# Reading side chains in a minibinder for an IPT/TIG domain

The target is an IPT/TIG domain-containing protein from a Deltaproteobacteria bacterium.

Target sequence: MIRAGVSAMLGIASVTLASCTDDGGPRLHAATPASSVAGGMTVLTGTRLCGESGNCATAGGAVRIGLDDAVQANITMYSDTSAEIRIPTVTPVGPTSIVLTVNEKASNTLAFEILPP

Starting binder: NDDDNDGATATLTATVTDDDTGDTYTITLNMRRRGKVYVGLLRIPLKDAKTGKPIVFMINNGVTKAQLDDDMARIKKHAPAAYKAIKEPIKKIQ

All structures and binding effects here are model predictions, not experimental findings.

## 1. Arg43Glu/Gln67Phe

Is Arg43Glu/Gln67Phe a neutral change for binding?

Result: No, it is predicted to be detrimental. In the parent sequence, the binder's third-strand Arg43 hydrogen-bonds to the backbone of target Ala59, and its first-helix Gln67 rests against target Arg86. Glutamate cannot donate that bond, but the candidate has no reliable docked structure, and neither substitution can be singled out.

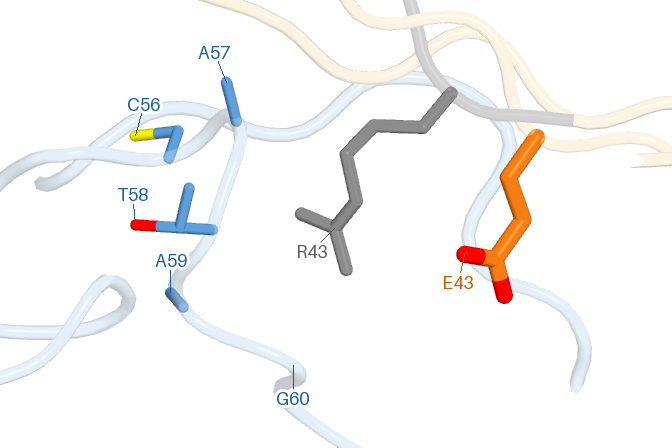
Arg43Glu beside target Cys56 to Gly60, with the old side chain gray, the new one orange and target residues blue. In every panel, a dashed line is a polar contact in that particular model; some don't hold up in repeat predictions, and the text doesn't count them.

## 2. Arg43Ser/Asn61Lys

How does Arg43Ser/Asn61Lys change binding?

Result: It erodes predicted binding. The binder's loop residue Asn61 originally hydrogen-bonds with target Gln72 and Asn74. Lysine may fit poorly there, and serine lacks Arg43's reach, though the uncertain docking confirms neither explanation.

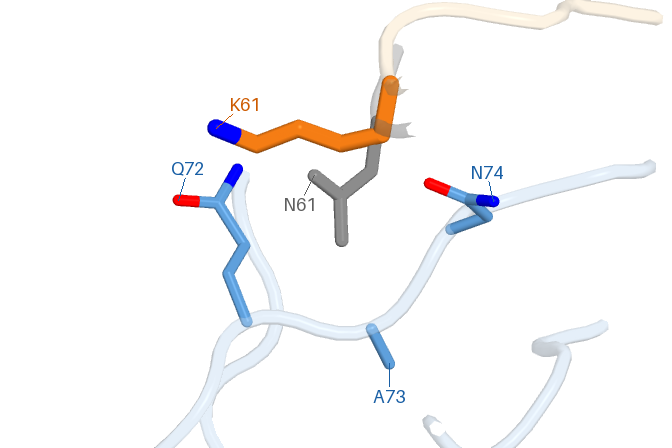
Asn61Lys near target Gln72, Ala73 and Asn74.

## 3. Asn60Asp

With Asn60Asp swapped in, does the binder hold on differently?

Result: Yes, it is expected to lose hold. The binder's loop residue Asn60 hydrogen-bonds to the backbone of target Gly61 and Ile75. Aspartate has a similar shape but no side-chain donor, which may explain why no dependable complex emerges.

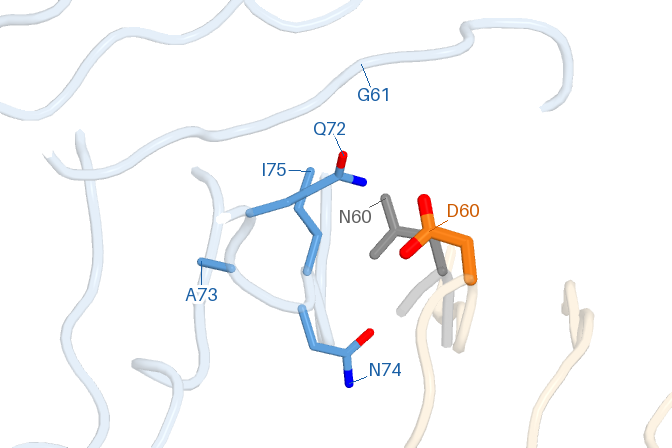
Asn60Asp among target Gly61 and Gln72 to Ile75.

## 4. Gln67Ala/Asp71Glu

Is Gln67Ala/Asp71Glu a stronger binder than the parent sequence, or a weaker one?

Result: Neither; predicted binding is about equal, and the parent sequence stays. On the binder's first helix, Ala67 still touches target Arg86, while Glu71 preserves the salt bridge to it and reaches target Thr76. Binder Asp70 also pairs with Arg86, without any clear overall gain.

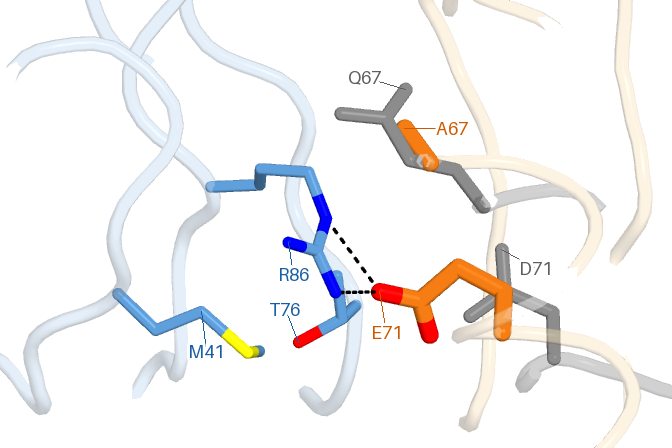
Gln67Ala/Asp71Glu with target Met41, Thr76 and Arg86.

## 5. Asn61Gly

Does Asn61Gly improve affinity?

Result: No, predicted affinity is poorer. Glycine removes the side chain that bonds to target Gln72 and lies against target Asn74, and it may loosen the loop. The candidate cannot be placed on the target with confidence.

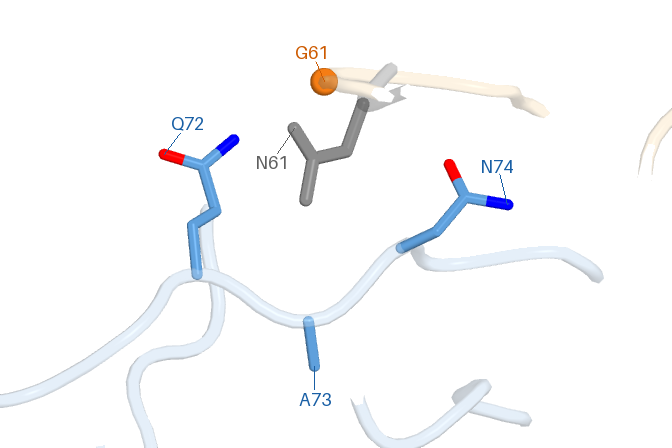
Asn61Gly beside target Gln72, Ala73 and Asn74.

## 6. Gln67Glu/His78Lys

Does Gln67Glu/His78Lys leave binding unchanged?

Result: No, it is modelled as beneficial and becomes the parent sequence. Binder Glu67 keeps the contact with target Arg86, now with a complementary charge that plausibly helps. Along the same helix, Lys78 grazes target Met77, where histidine made no lasting contact. Either substitution could be responsible.

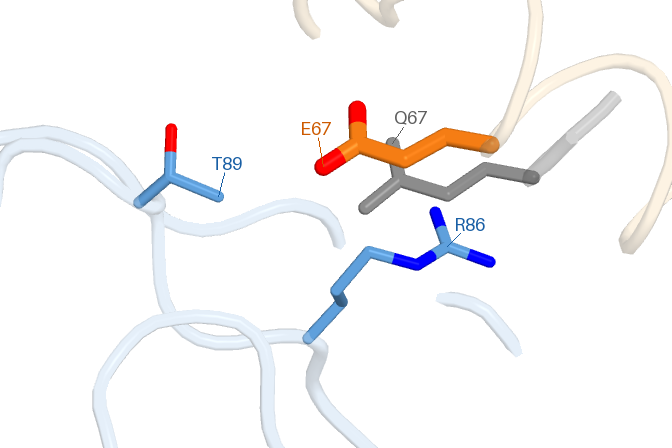
Gln67Glu near target Arg86 and Thr89.

## 7. Arg43Leu/Glu67Arg

What does Arg43Leu/Glu67Arg do to binding?

Result: It weakens computed binding. Binder Leu43 still touches target Ala57 but gives up arginine's hydrogen bonds to the backbone of target Cys56, Ala57 and Ala59. Binder Arg67 puts positive charge beside target Arg86, and binder Asn60 loses its bonds to target Gly61 and Ile75. Each could contribute.

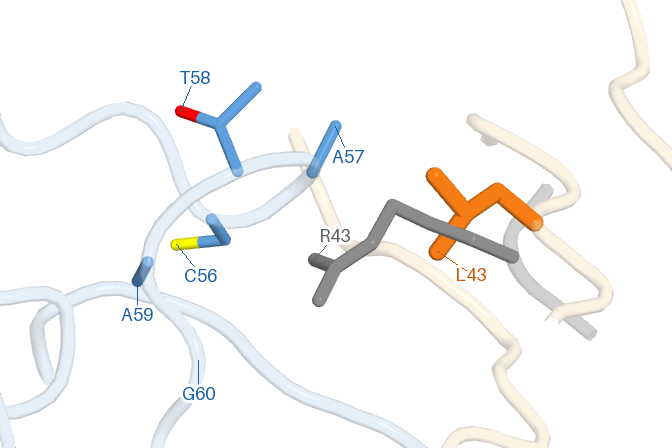
Arg43Leu beside target Cys56 to Gly60.

## 8. Ile55Asn

Does Ile55Asn alter the binder's grip?

Result: Yes, the predicted grip slackens. Ile55, on the binder's fourth strand, lies against target Met77 and Ser79, whereas asparagine retains only Ser79. A polar amide probably suits the greasy methionine less well.

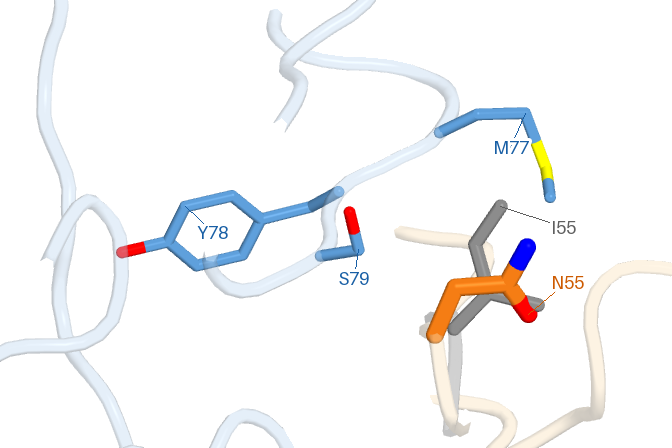
Ile55Asn alongside target Met77, Tyr78 and Ser79.

## 9. Asn61Phe

Which describes Asn61Phe better, a stronger binder or a weaker one?

Result: A weaker one, by prediction. The ring spreads over target Gln72, Ala73 and Asn74, but the position's hydrogen bonds disappear. Together with the glycine candidate, this suggests that asparagine's polar bonding matters more than bulk.

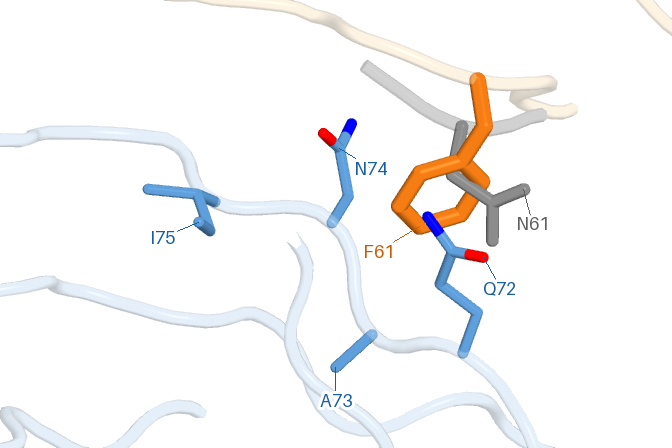
Asn61Phe against target Gln72 to Ile75.

## 10. Met58Tyr

Does Met58Tyr give better affinity than the parent sequence has?

Result: No, computed affinity falls. Like methionine, this fourth-strand tyrosine contacts target Ile75 and Tyr78, and it adds a hydrogen bond to the backbone of target Gly61. However, the main-chain pairing with target Thr76 goes, as does binder Asn60's bond to Ile75. The rigid ring may push the strands out of alignment.

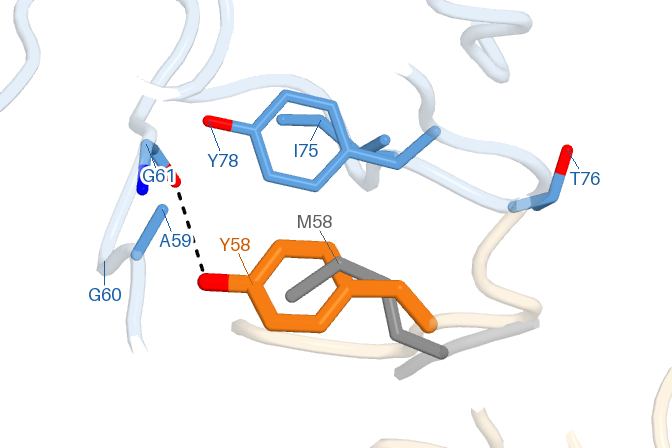
Met58Tyr among target Ala59 to Gly61, Ile75, Thr76 and Tyr78.

## 11. Asp71Ile/Ala85Glu

Is Asp71Ile/Ala85Glu neutral as far as binding goes?

Result: No, it is predicted to be highly detrimental. Isoleucine cannot replace binder Asp71's salt bridge with target Arg86, while Ala85, in the binder's second helix, has no persistent target contact to lose. The bridge is the likelier cause, but the docking is unreliable and neither substitution is tested alone.

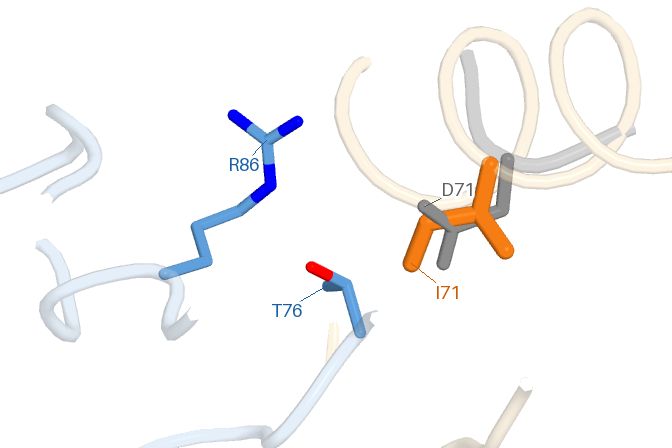
Asp71Ile near target Thr76 and Arg86.

## 12. Leu41Glu

How does Leu41Glu affect binding?

Result: It boosts predicted binding and is carried forward. Neither leucine nor glutamate at this position in the binder's third strand touches the target consistently, so contacts do not explain the gain.

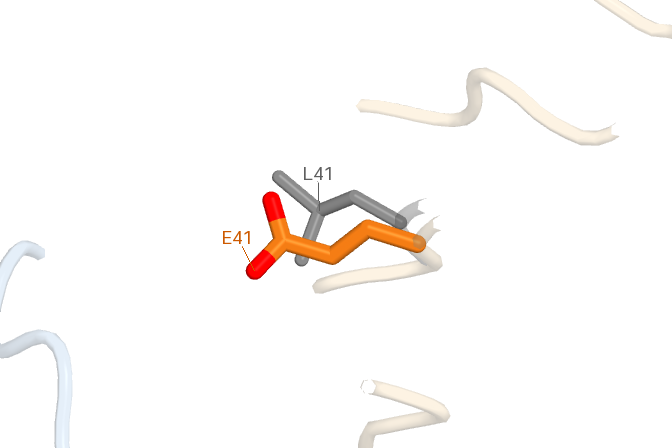
Leu41Glu, with no target residue close enough to draw.

## 13. Arg43Tyr/Phe57Glu

If we swap in Arg43Tyr/Phe57Glu, does the hold change?

Result: Yes, the modelled hold is far weaker, with no trustworthy bound arrangement. Tyrosine is unlikely to reproduce binder Arg43's bonds to target Cys56 and Ala59. Glutamate brings charge to the fourth strand, where binder Phe57 meets the nonpolar target Met77. Both may hurt.

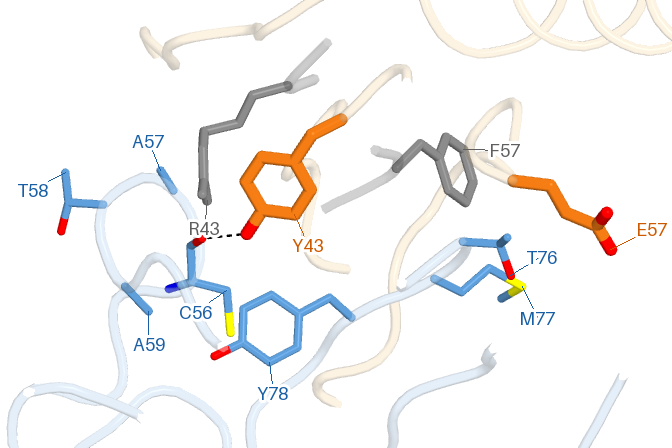
Arg43Tyr/Phe57Glu with target Cys56 to Ala59 and Thr76 to Tyr78.

## 14. Pro45Ala/Arg74Glu

Is Pro45Ala/Arg74Glu the stronger or the weaker binder?

Result: Much weaker, the model predicts. In the parent sequence, the binder's third-strand Pro45 sits against target Ala57, and its helical Arg74 pairs with target Glu84 despite lying near target Arg86. Charge reversal could trade one repulsion for another, and losing proline could reshape the strand. Uncertain docking leaves the cause open.

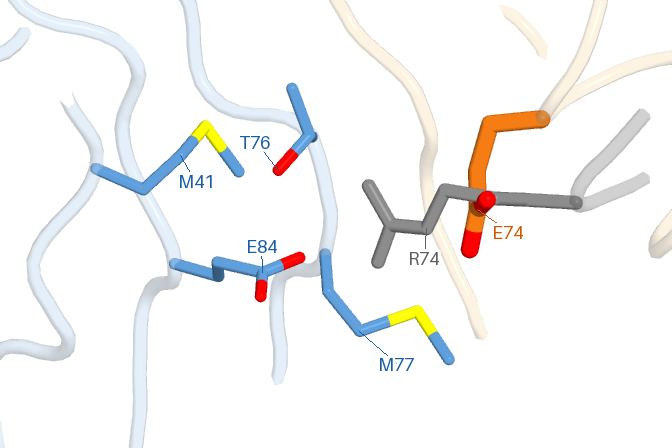
Arg74Glu near target Met41, Thr76, Met77 and Glu84.

## 15. Val37Asn/Gly62Glu

Does Val37Asn/Gly62Glu raise affinity?

Result: Yes, predicted affinity improves, and both substitutions join the parent sequence. Binder positions 37, in the third strand, and 62, in a loop, make no stable target contact before or after. The interface offers no explanation.

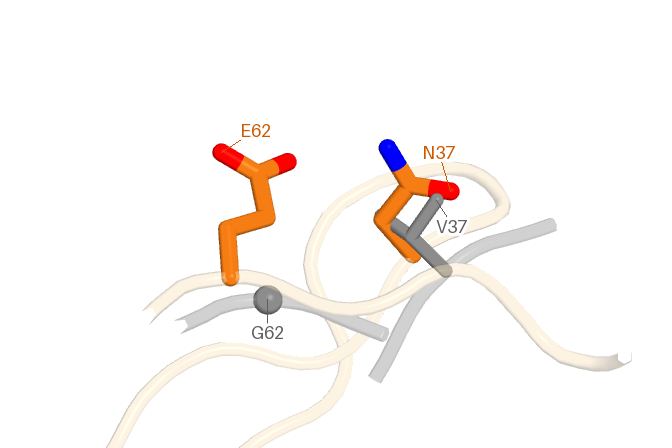
Val37Asn/Gly62Glu, with no target residue near enough to show.

## 16. Met58Leu/Asn60Lys

Is Met58Leu/Asn60Lys a neutral change?

Result: No, expected binding drops sharply. Binder Leu58 keeps the pairing with target Thr76 and the contact with Tyr78, but misses Ile75. Binder Lys60 bonds to the backbone of target Gly60 and Gly61, abandoning target Asn74 and Ile75. Both substitutions thus let go of Ile75, which may account for the loss.

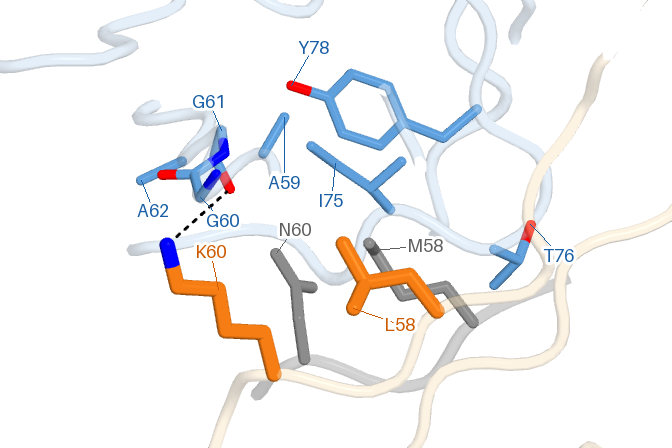
Met58Leu/Asn60Lys among target Ala59 to Ala62, Ile75, Thr76 and Tyr78.

## 17. Phe57Ala

What effect does Phe57Ala have on binding?

Result: It strengthens predicted binding and is kept. Alanine still touches target Met77, and binder Lys78 now packs there too. Binder Glu67 gains a salt bridge with target Arg86, while binder Arg74 loses its bridge to target Glu84. Removing the ring may let the helix settle closer.

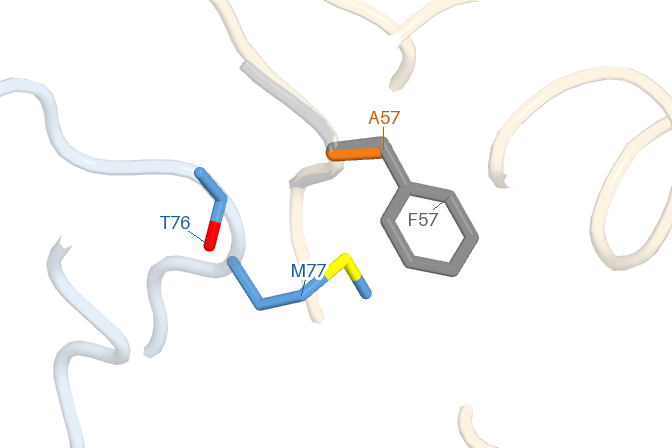
Phe57Ala beside target Thr76 and Met77.

## What this target wants from a binder

The best design is candidate 17, which carries Val37Asn/Leu41Glu/Phe57Ala/Gly62Glu/Gln67Glu/His78Lys. It is predicted to bind far better than the starting design, with a confidently modelled interface.

Final sequence: NDDDNDGATATLTATVTDDDTGDTYTITLNMRRRGKNYVGELRIPLKDAKTGKPIVAMINNEVTKAELDDDMARIKKKAPAAYKAIKEPIKKIQ

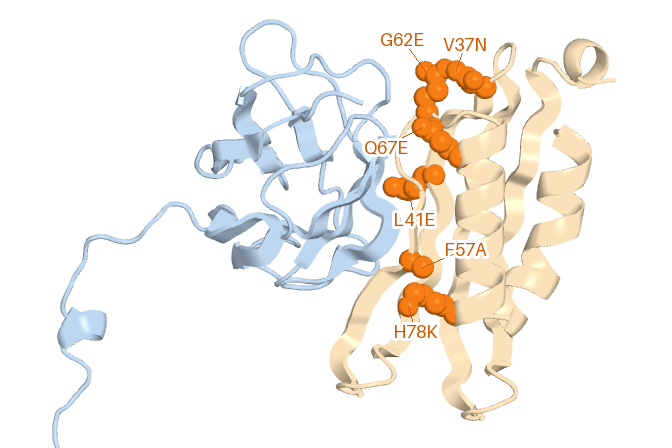
The final complex, with the target pale blue, the binder pale orange and side chains that differ from the start as orange spheres.

The predictions favor a binder strand that pairs through Val56 and Met58 with the backbone of target Tyr78 and Thr76. Its side chains do best when nonpolar and suitably sized: isoleucine at 55, small alanine at 57 and flexible methionine at 58.

They also favor hydrogen-bond donors facing exposed target backbone. Binder Asn60 and Asn61 serve target Gly61 and Gln72 to Ile75, while binder Arg43 reaches the target's Cys56 to Ala59 loop. Every candidate replacing one of these fares worse, although Arg43 is never changed alone.

On the helix, the preferred design sets acidic residues at binder positions 67 and 71 against target Arg86, with Lys78 on target Met77. It also retains Asn37, Glu41 and Glu62, whose role the contacts leave unexplained.

The predictions argue against asparagine at binder position 55, tyrosine at 58, aspartate at 60, and glycine or phenylalanine at 61. Less certainly, since the evidence comes from paired substitutions, they discourage positive charge at 67 and removing the acid at 71.